The target is the enamine deaminase RidA: MKKKVHPLYYGGKKQKFARSVVSGGFIFLSGSSGRTIETGEVSSNDVTEQTKVALDKVTLALAEAGSNLEHIVKMTIYLRNMKDYQAMRDAEFQYYQNHCPSLAEDPPASTVVQVVSLSKPSMLVEFDAIAILPDD

The starting binder is a nanobody, numbered sequentially along its chain: QVQLVESGGALVQPGGSLRLSCAASGFTAPINAGSWYRQAPGKEREWVAAILGSSGLSSYEDSVKGRFTISRDDARNTVYLQMNSLKPEDTAVYYCARIARKDKKLVTYWGQGTQVTVSS

The predicted pose of the binder on its target:
Amino acid sequence: MKKKVHPLYYGGKKQKFARSVVSGGFIFLSGSSGRTIETGEVSSNDVTEQTKVALDKVTLALAEAGSNLEHIVKMTIYLRNMKDYQAMRDAEFQYYQNHCPSLAEDPPASTVVQVVSLSKPSMLVEFDAIAILPDD
Amino acid sequence: QVQLVESGGALVQPGGSLRLSCAASGFTAPINAGSWYRQAPGKEREWVAAILGSSGLSSYEDSVKGRFTISRDDARNTVYLQMNSLKPEDTAVYYCARIARKDKKLVTYWGQGTQVTVSS
């Protein structure tokens, strides 16, 4: 059993945790938020826009690991406020429809919880994904 | 028929620059993601950079950050890798890859590779 680590950088600075870890045919992604890769800052106060940024980052991280959106099996989603639940779900579904319709049709297992805080005050949502590595 | 063709690989001296191109044909849908990988002799293929079709958001492997830039030209259906300040350790066969829709699913397409050699 081998472990492959993909480092995470914000604004060119290496973070103290990985972007993803691949092991046992699974890909474990670190949480993806509305923080942009370029700056490490959140640039929108709109949960819909933060969801799109987060899912773009999930898509990039899966590509780095040799997978894609179709292979997501589990999403754990952290919200700052449960009032944003429907806006987040609408954005998530629309993202899947636009980029991977098979995932919109056959969605991943999902858990959503409200949390007291995320690592930056401006973060409204964070996506924690587990995917599988496709066969060759 | 879907094809990816890499070009631009060459022999170059340390400190030099190259621009790799990955031209696509036969695709009818926008790309989901375009990426570059490389494989040095005796080593496993490793990811270098990726760019999203939707937002243009890009990311890079650590050793190439600040030196390499991935970009795309949707009108020419081409993804580029600009490589500056090249080092001997950048020597590898560079492969482009594209994730694109086929029906309801995503498929990864690969090119055949282009050789980059950095030596004096």

Every structure and every effect on binding described here is a computational prediction, not a measurement.

Problem: In the binder's CDR2, S55 hydrogen-bonds to target D56, S58 grazes target I37 and L60, and S59 grazes L60. What happens to binding when the binder carries S55R/S58N/S59V?

Solution: Predicted binding deteriorates sharply, and no reliable pose emerges. Losing the bond to D56 may contribute, but the three substitutions cannot be separated. The starting design remains the reference, the best design so far, on which each step is built and judged.

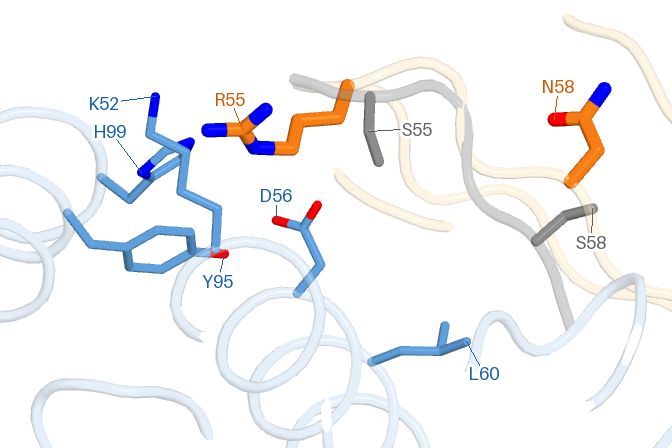
S55R and S58N are shown near target D56, L60 and H99, with old side chains gray, new ones orange and target residues blue. The close-ups each come from a single predicted structure, whose polar contacts are dashed; some don't hold up in repeat predictions, and the text doesn't count them.

Problem: L57 in CDR2 rests against target I37 and L60. Does L57M help, hurt or make no difference?

Solution: It is predicted to help, and joins the reference. M57 keeps both contacts and also reaches target D56 and K57. The longer, flexible side chain probably covers more of this helix while staying nonpolar.

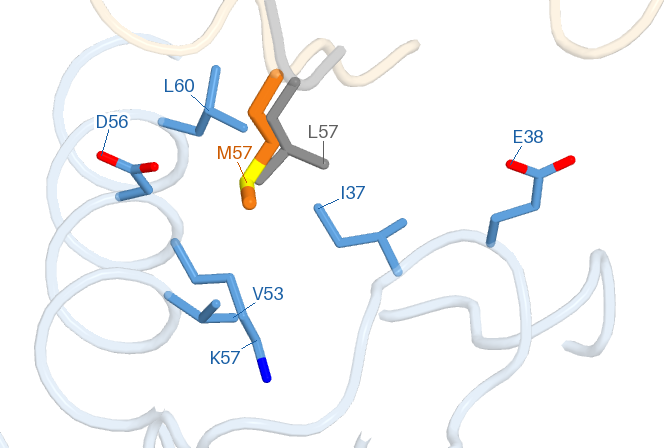
L57M is shown with target I37, D56, K57 and L60.

Problem: K105 in the binder's CDR3 lies against target E70 and forms a salt bridge with it. Is the K105H variant going to bind worse?

Solution: No, better, according to the prediction, and H105 is kept. It stays against E70 with a hydrogen bond in place of the salt bridge, while binder K104 gains contact with target P101. A well-placed polar ring may suit E70 better than a charge on a mobile chain.

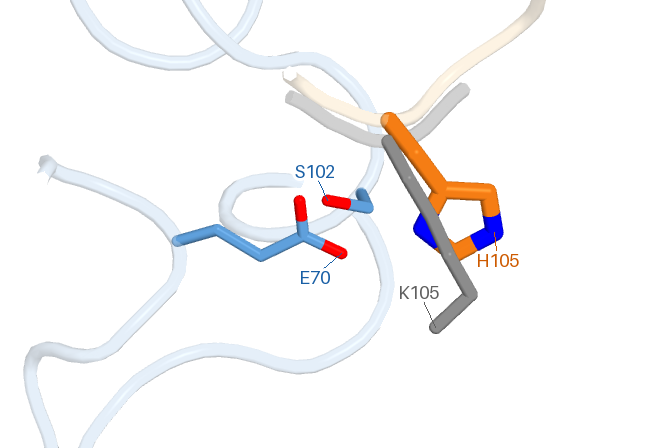
K105H is shown with target E70 and S102.

Problem: S58 in CDR2 only brushes target I37 and L60. Does S58V weaken or strengthen the association?

Solution: It does neither in the model, so the reference keeps S58. Valine is just as peripheral, probably too far out to bury its nonpolar surface. Binder R101 gains contact with target H99, without evident benefit.

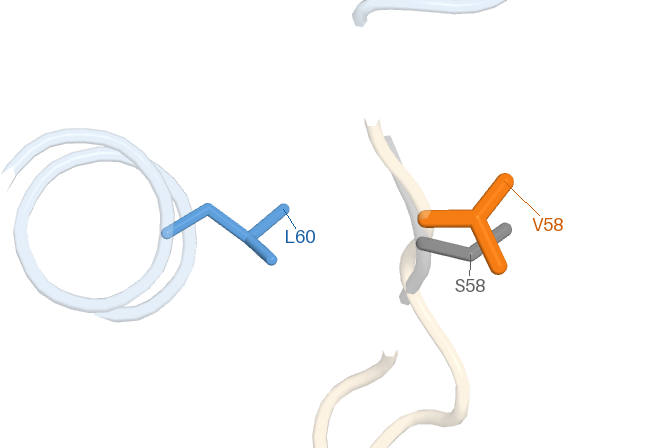
S58V is shown beside target L60.

Problem: L106 in CDR3 nestles against target N68 and C100, and its backbone hydrogen-bonds to target E70. What happens to binding with L106Y?

Solution: Binding is predicted to deteriorate greatly, and L106 stays. The variant cannot be placed with confidence, so its contacts are unknown. Tyrosine's ring may be too bulky for a space that suits leucine.

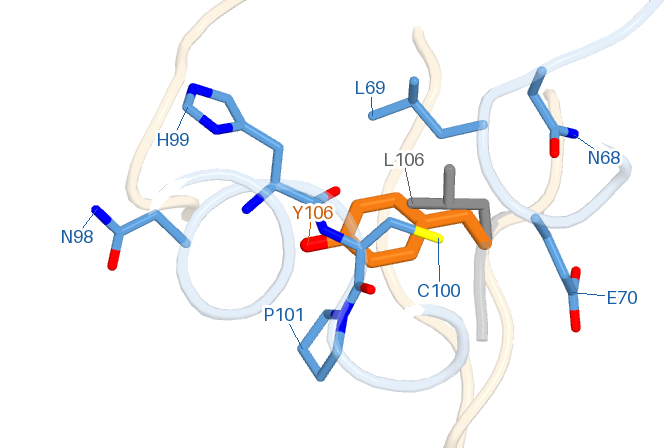
L106Y is shown among target N68, E70 and C100.

Problem: Binder S55 and H105 hydrogen-bond to target D56 and E70 respectively, while binder S59 skims target L60. How does S55N/S59Y/H105T rate: helpful, harmful or neutral?

Solution: It is predicted to be very harmful, and the reference is unchanged. No dependable complex is found. Two hydrogen bonds are at risk and a large ring enters near L60, so any of the three could be responsible.

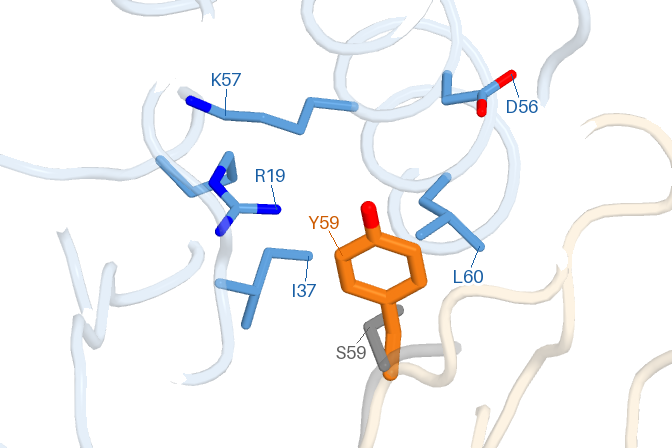
S59Y, laid onto the earlier design's pose, is shown near target R19, I37 and L60.

Problem: K104 in CDR3 touches target P101, S102 and E105, with backbone hydrogen bonds to S102 and a salt bridge to E105. Will the K104R variant bind worse?

Solution: No, it is expected to bind about equally, and K104 stays. Arginine preserves the hydrogen bonds and salt bridge, adds a bridge to target D106 and loses the P101 contact. Either long, positive side chain seems to serve.

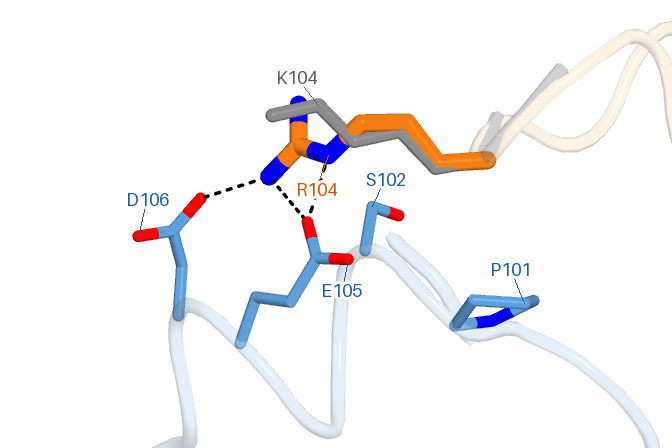
K104R is shown with target P101, S102, E105 and D106.

Problem: N32 in the binder's CDR1 hydrogen-bonds to the backbone of target H99. Does N32F weaken or strengthen the association?

Solution: The prediction says neither, so N32 remains. Phenylalanine lies against target T59, L69 and H99, and binder R101 also meets H99. The added packing may roughly repay the lost hydrogen bond.

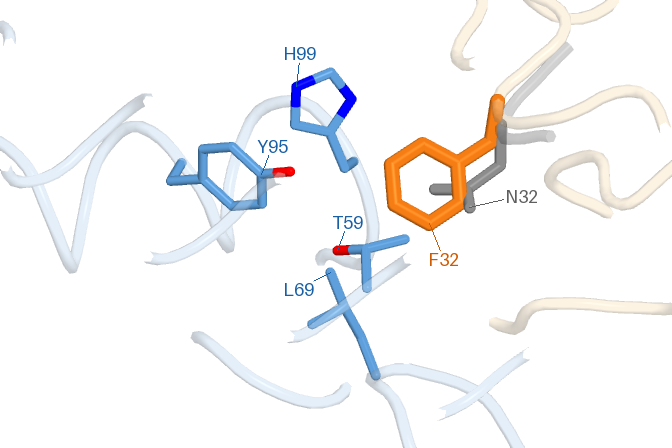
N32F is shown among target T59, L69, Y95 and H99.

Problem: Binder S55 hydrogen-bonds to target D56, and binder L106 contacts target N68, E70 and C100. What happens to binding with S55G/L106Y?

Solution: Modelled binding falls steeply, no convincing pose appears, and neither substitution is kept. L106Y does this alone, so the step says little about the cost of removing serine's hydroxyl.

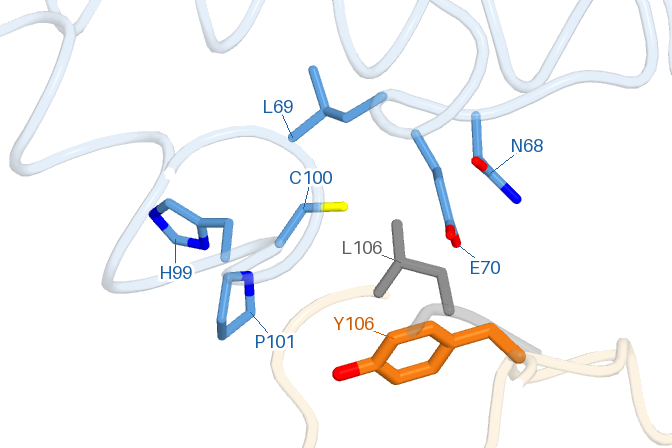
L106Y, overlaid on the earlier design's pose, is shown with target N68, E70 and C100.

Problem: Binder M57 spans target I37, D56, K57 and L60, while the binder's L106 side chain meets target N68 and C100. Does M57R/L106R help, hurt or leave things level?

Solution: It hurts predicted binding badly and is set aside. The binder's position becomes uncertain. Putting charges at two packing sites is plausibly costly, though the share of each is unknown.

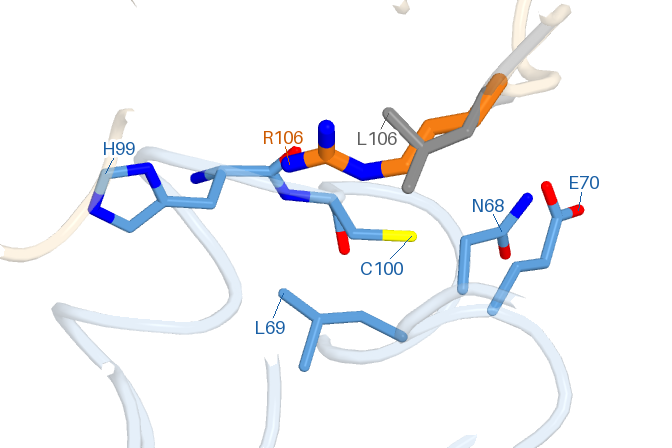
L106R, placed on the earlier design's pose, is shown near target N68, E70 and C100.

Problem: D103 in CDR3 makes no consistent contact with the target. Is the D103N variant going to bind worse?

Solution: No, computed binding is about equal, and the reference keeps D103. Asparagine finds no steady partner either, which suggests that the charge here matters little to the interface.

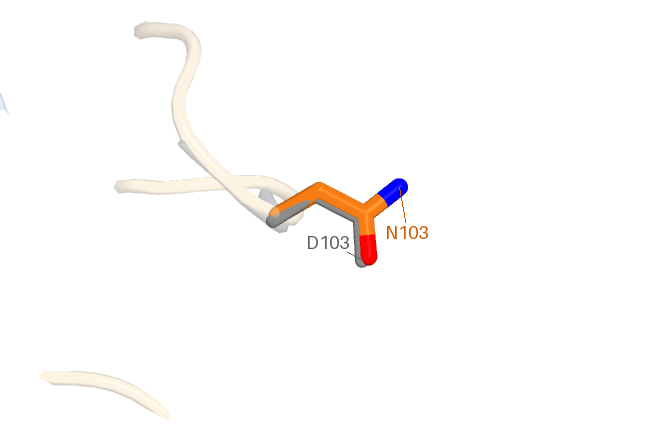
D103N is shown with no target residue near enough to draw.

Problem: Binder N32 bonds to the backbone of target H99, binder M57 covers the patch around target L60, and binder L106 sits against target N68 and C100. Does N32K/M57V/L106R weaken or strengthen the association?

Solution: It greatly weakens the predicted association, leaving no trustworthy pose, and the reference stands. Suspicion falls on L106R, now present in two poor variants, but the shorter valine or the new lysine could also contribute.

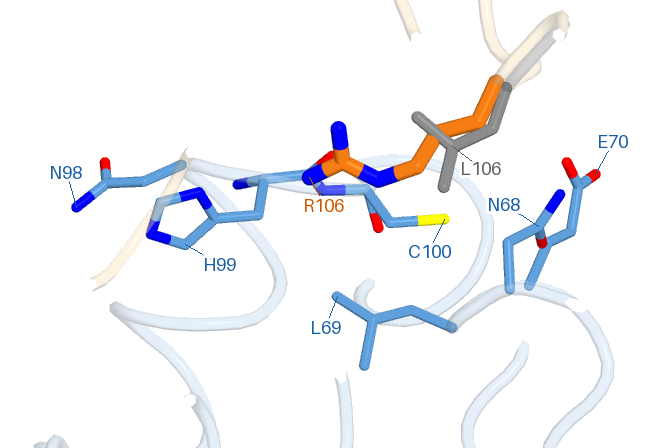
L106R, superimposed on the earlier design's pose, is shown with target N68, E70, N98 and C100.

Problem: R101 in CDR3 leans on target P101. What happens to binding when the binder carries R101Y?

Solution: Binding is predicted to stay level, so R101 remains. Tyrosine contacts target C100, P101 and S102 and hydrogen-bonds to the S102 backbone. However, binder I99 leaves target N68, and binder K104 loses its P101 contact and its backbone-to-backbone bond with S102. The gains and losses appear to cancel.

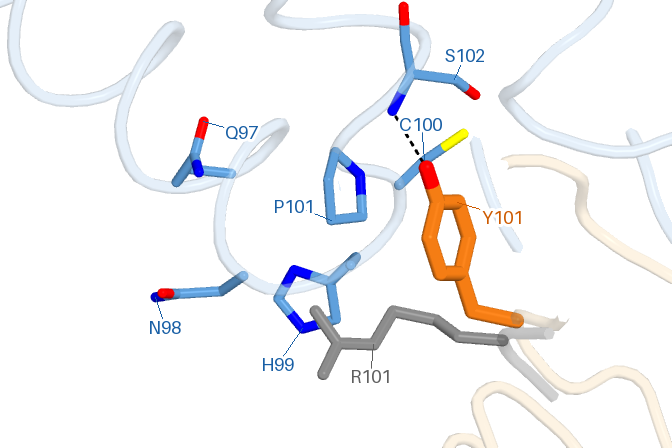
R101Y is shown with target C100, P101 and S102.

Problem: In CDR3, I99 touches target N68 and R101 touches target P101. How does I99L/R101Q rate: helpful, harmful or neutral?

Solution: It is helpful in the prediction, and both substitutions enter the reference. Both contacts persist, and Q101 adds a hydrogen bond to the backbone of target N98. That bond may explain the gain, but so may leucine's different shape.

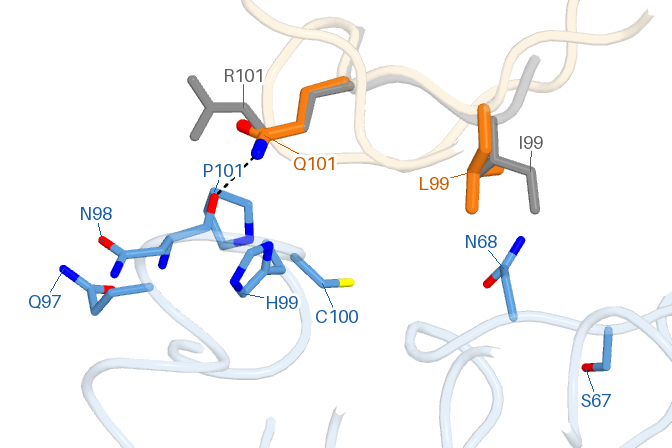
I99L and R101Q are shown with target N68, N98 and P101.

Problem: Binder L106 fits against target N68 and C100, with its backbone bonded to target E70. Will the L106D variant bind worse?

Solution: Yes, it is predicted to bind far worse, and L106 is retained. Aspartate keeps the backbone bond and C100 contact and hydrogen-bonds to target S102, but it leaves N68 and puts negative charge against E70. Binder Q101 loses its bond to target N98, and binder K104 loses its contact with target P101 and its backbone-to-backbone bond with S102. Repulsion and a disturbed CDR3 probably outweigh new contacts from binder W47 and S54 to target A63 and H99 respectively.

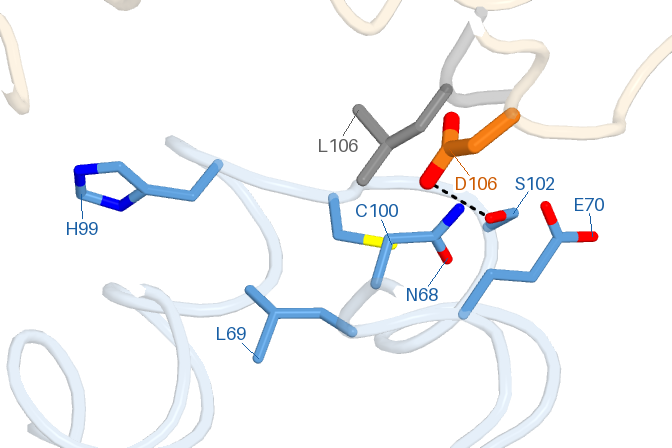
L106D is shown among target N68, E70, C100 and S102.

Problem: In CDR2, G53 has no steady target contact and S54 grazes target H99. Binder Q101 touches target P101 and bonds to the backbone of target N98. Does G53L/S54E/Q101R weaken or strengthen the association?

Solution: It strengthens the modelled association, and all three are carried forward. E54 hydrogen-bonds to H99, L53 has no steady partner, and R101 keeps both of glutamine's contacts, while binder H105 loses a contact with target S102. Glutamate's longer reach is a plausible cause, though no variant isolates it.

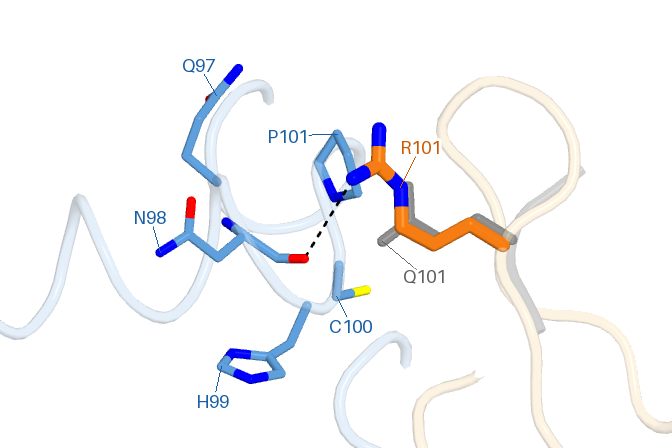
Q101R is shown with target N98, H99 and P101.

Problem: Binder N32 lies against target H99 and bonds to its backbone, while A50 in CDR2 just reaches target L60. What happens to binding with N32D/A50D?

Solution: Predicted binding deteriorates severely, and neither substitution is kept. D32 still hydrogen-bonds to H99 but no longer packs against it, and D50 brushes target L60, A63 and E64. A carboxylate near nonpolar residues and a glutamate may be unfavorable, but these modest contact changes do not clearly explain so large a drop.

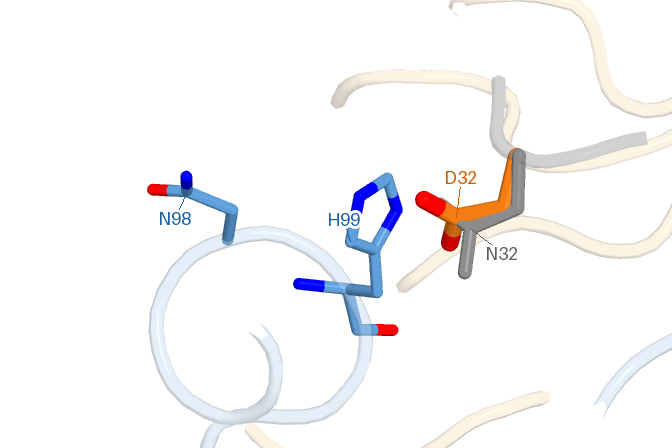
N32D is shown with target N98 and H99.

The best design overall carries G53L/S54E/L57M/I99L/K105H and is predicted to bind far better than the start, with a confidently modelled interface: QVQLVESGGALVQPGGSLRLSCAASGFTAPINAGSWYRQAPGKEREWVAAILLESGMSSYEDSVKGRFTISRDDARNTVYLQMNSLKPEDTAVYYCARLARKDKHLVTYWGQGTQVTVSS

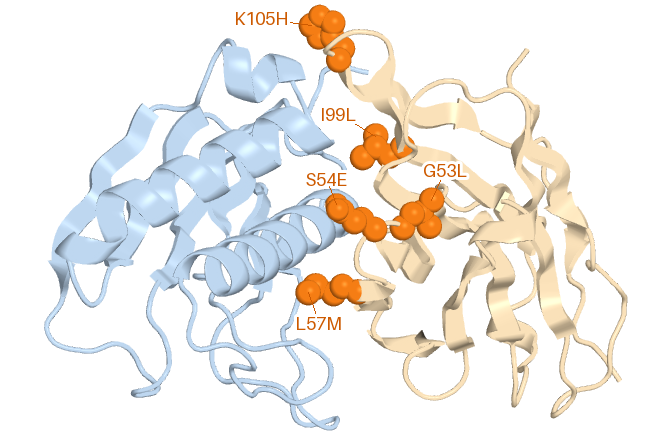
The whole final complex is shown with the target pale blue, the binder pale orange and side chains that differ from the start as orange spheres.

Against RidA, the predictions favor a binder that covers two patches. Along the target helix around D56 and L60, they favor nonpolar packing from binder L52 and M57, with methionine preferred to leucine at 57, and a small hydrogen-bonding serine at 55. Framework W47 and D62 extend the interface to target E64 and Y9.

At the second patch, they favor leucine at binder 106 against target N68 and C100, histidine at 105 beside target E70, and lysine or arginine at 104 near target E105. Binder L99 adds packing on N68, arginine or glutamine at 101 can bond to the backbone of target N98, and polar binder residues N32 and E54 engage target H99.

The predictions argue most directly against a bulky ring or a negative charge at binder 106. Combinations that replace S55, put arginine at 106 or place aspartates at 32 and 50 also fare poorly, though individual blame is uncertain. Extra contacts alone, as with aromatic rings at 32 or 101, bring no predicted gain when existing ones are given up.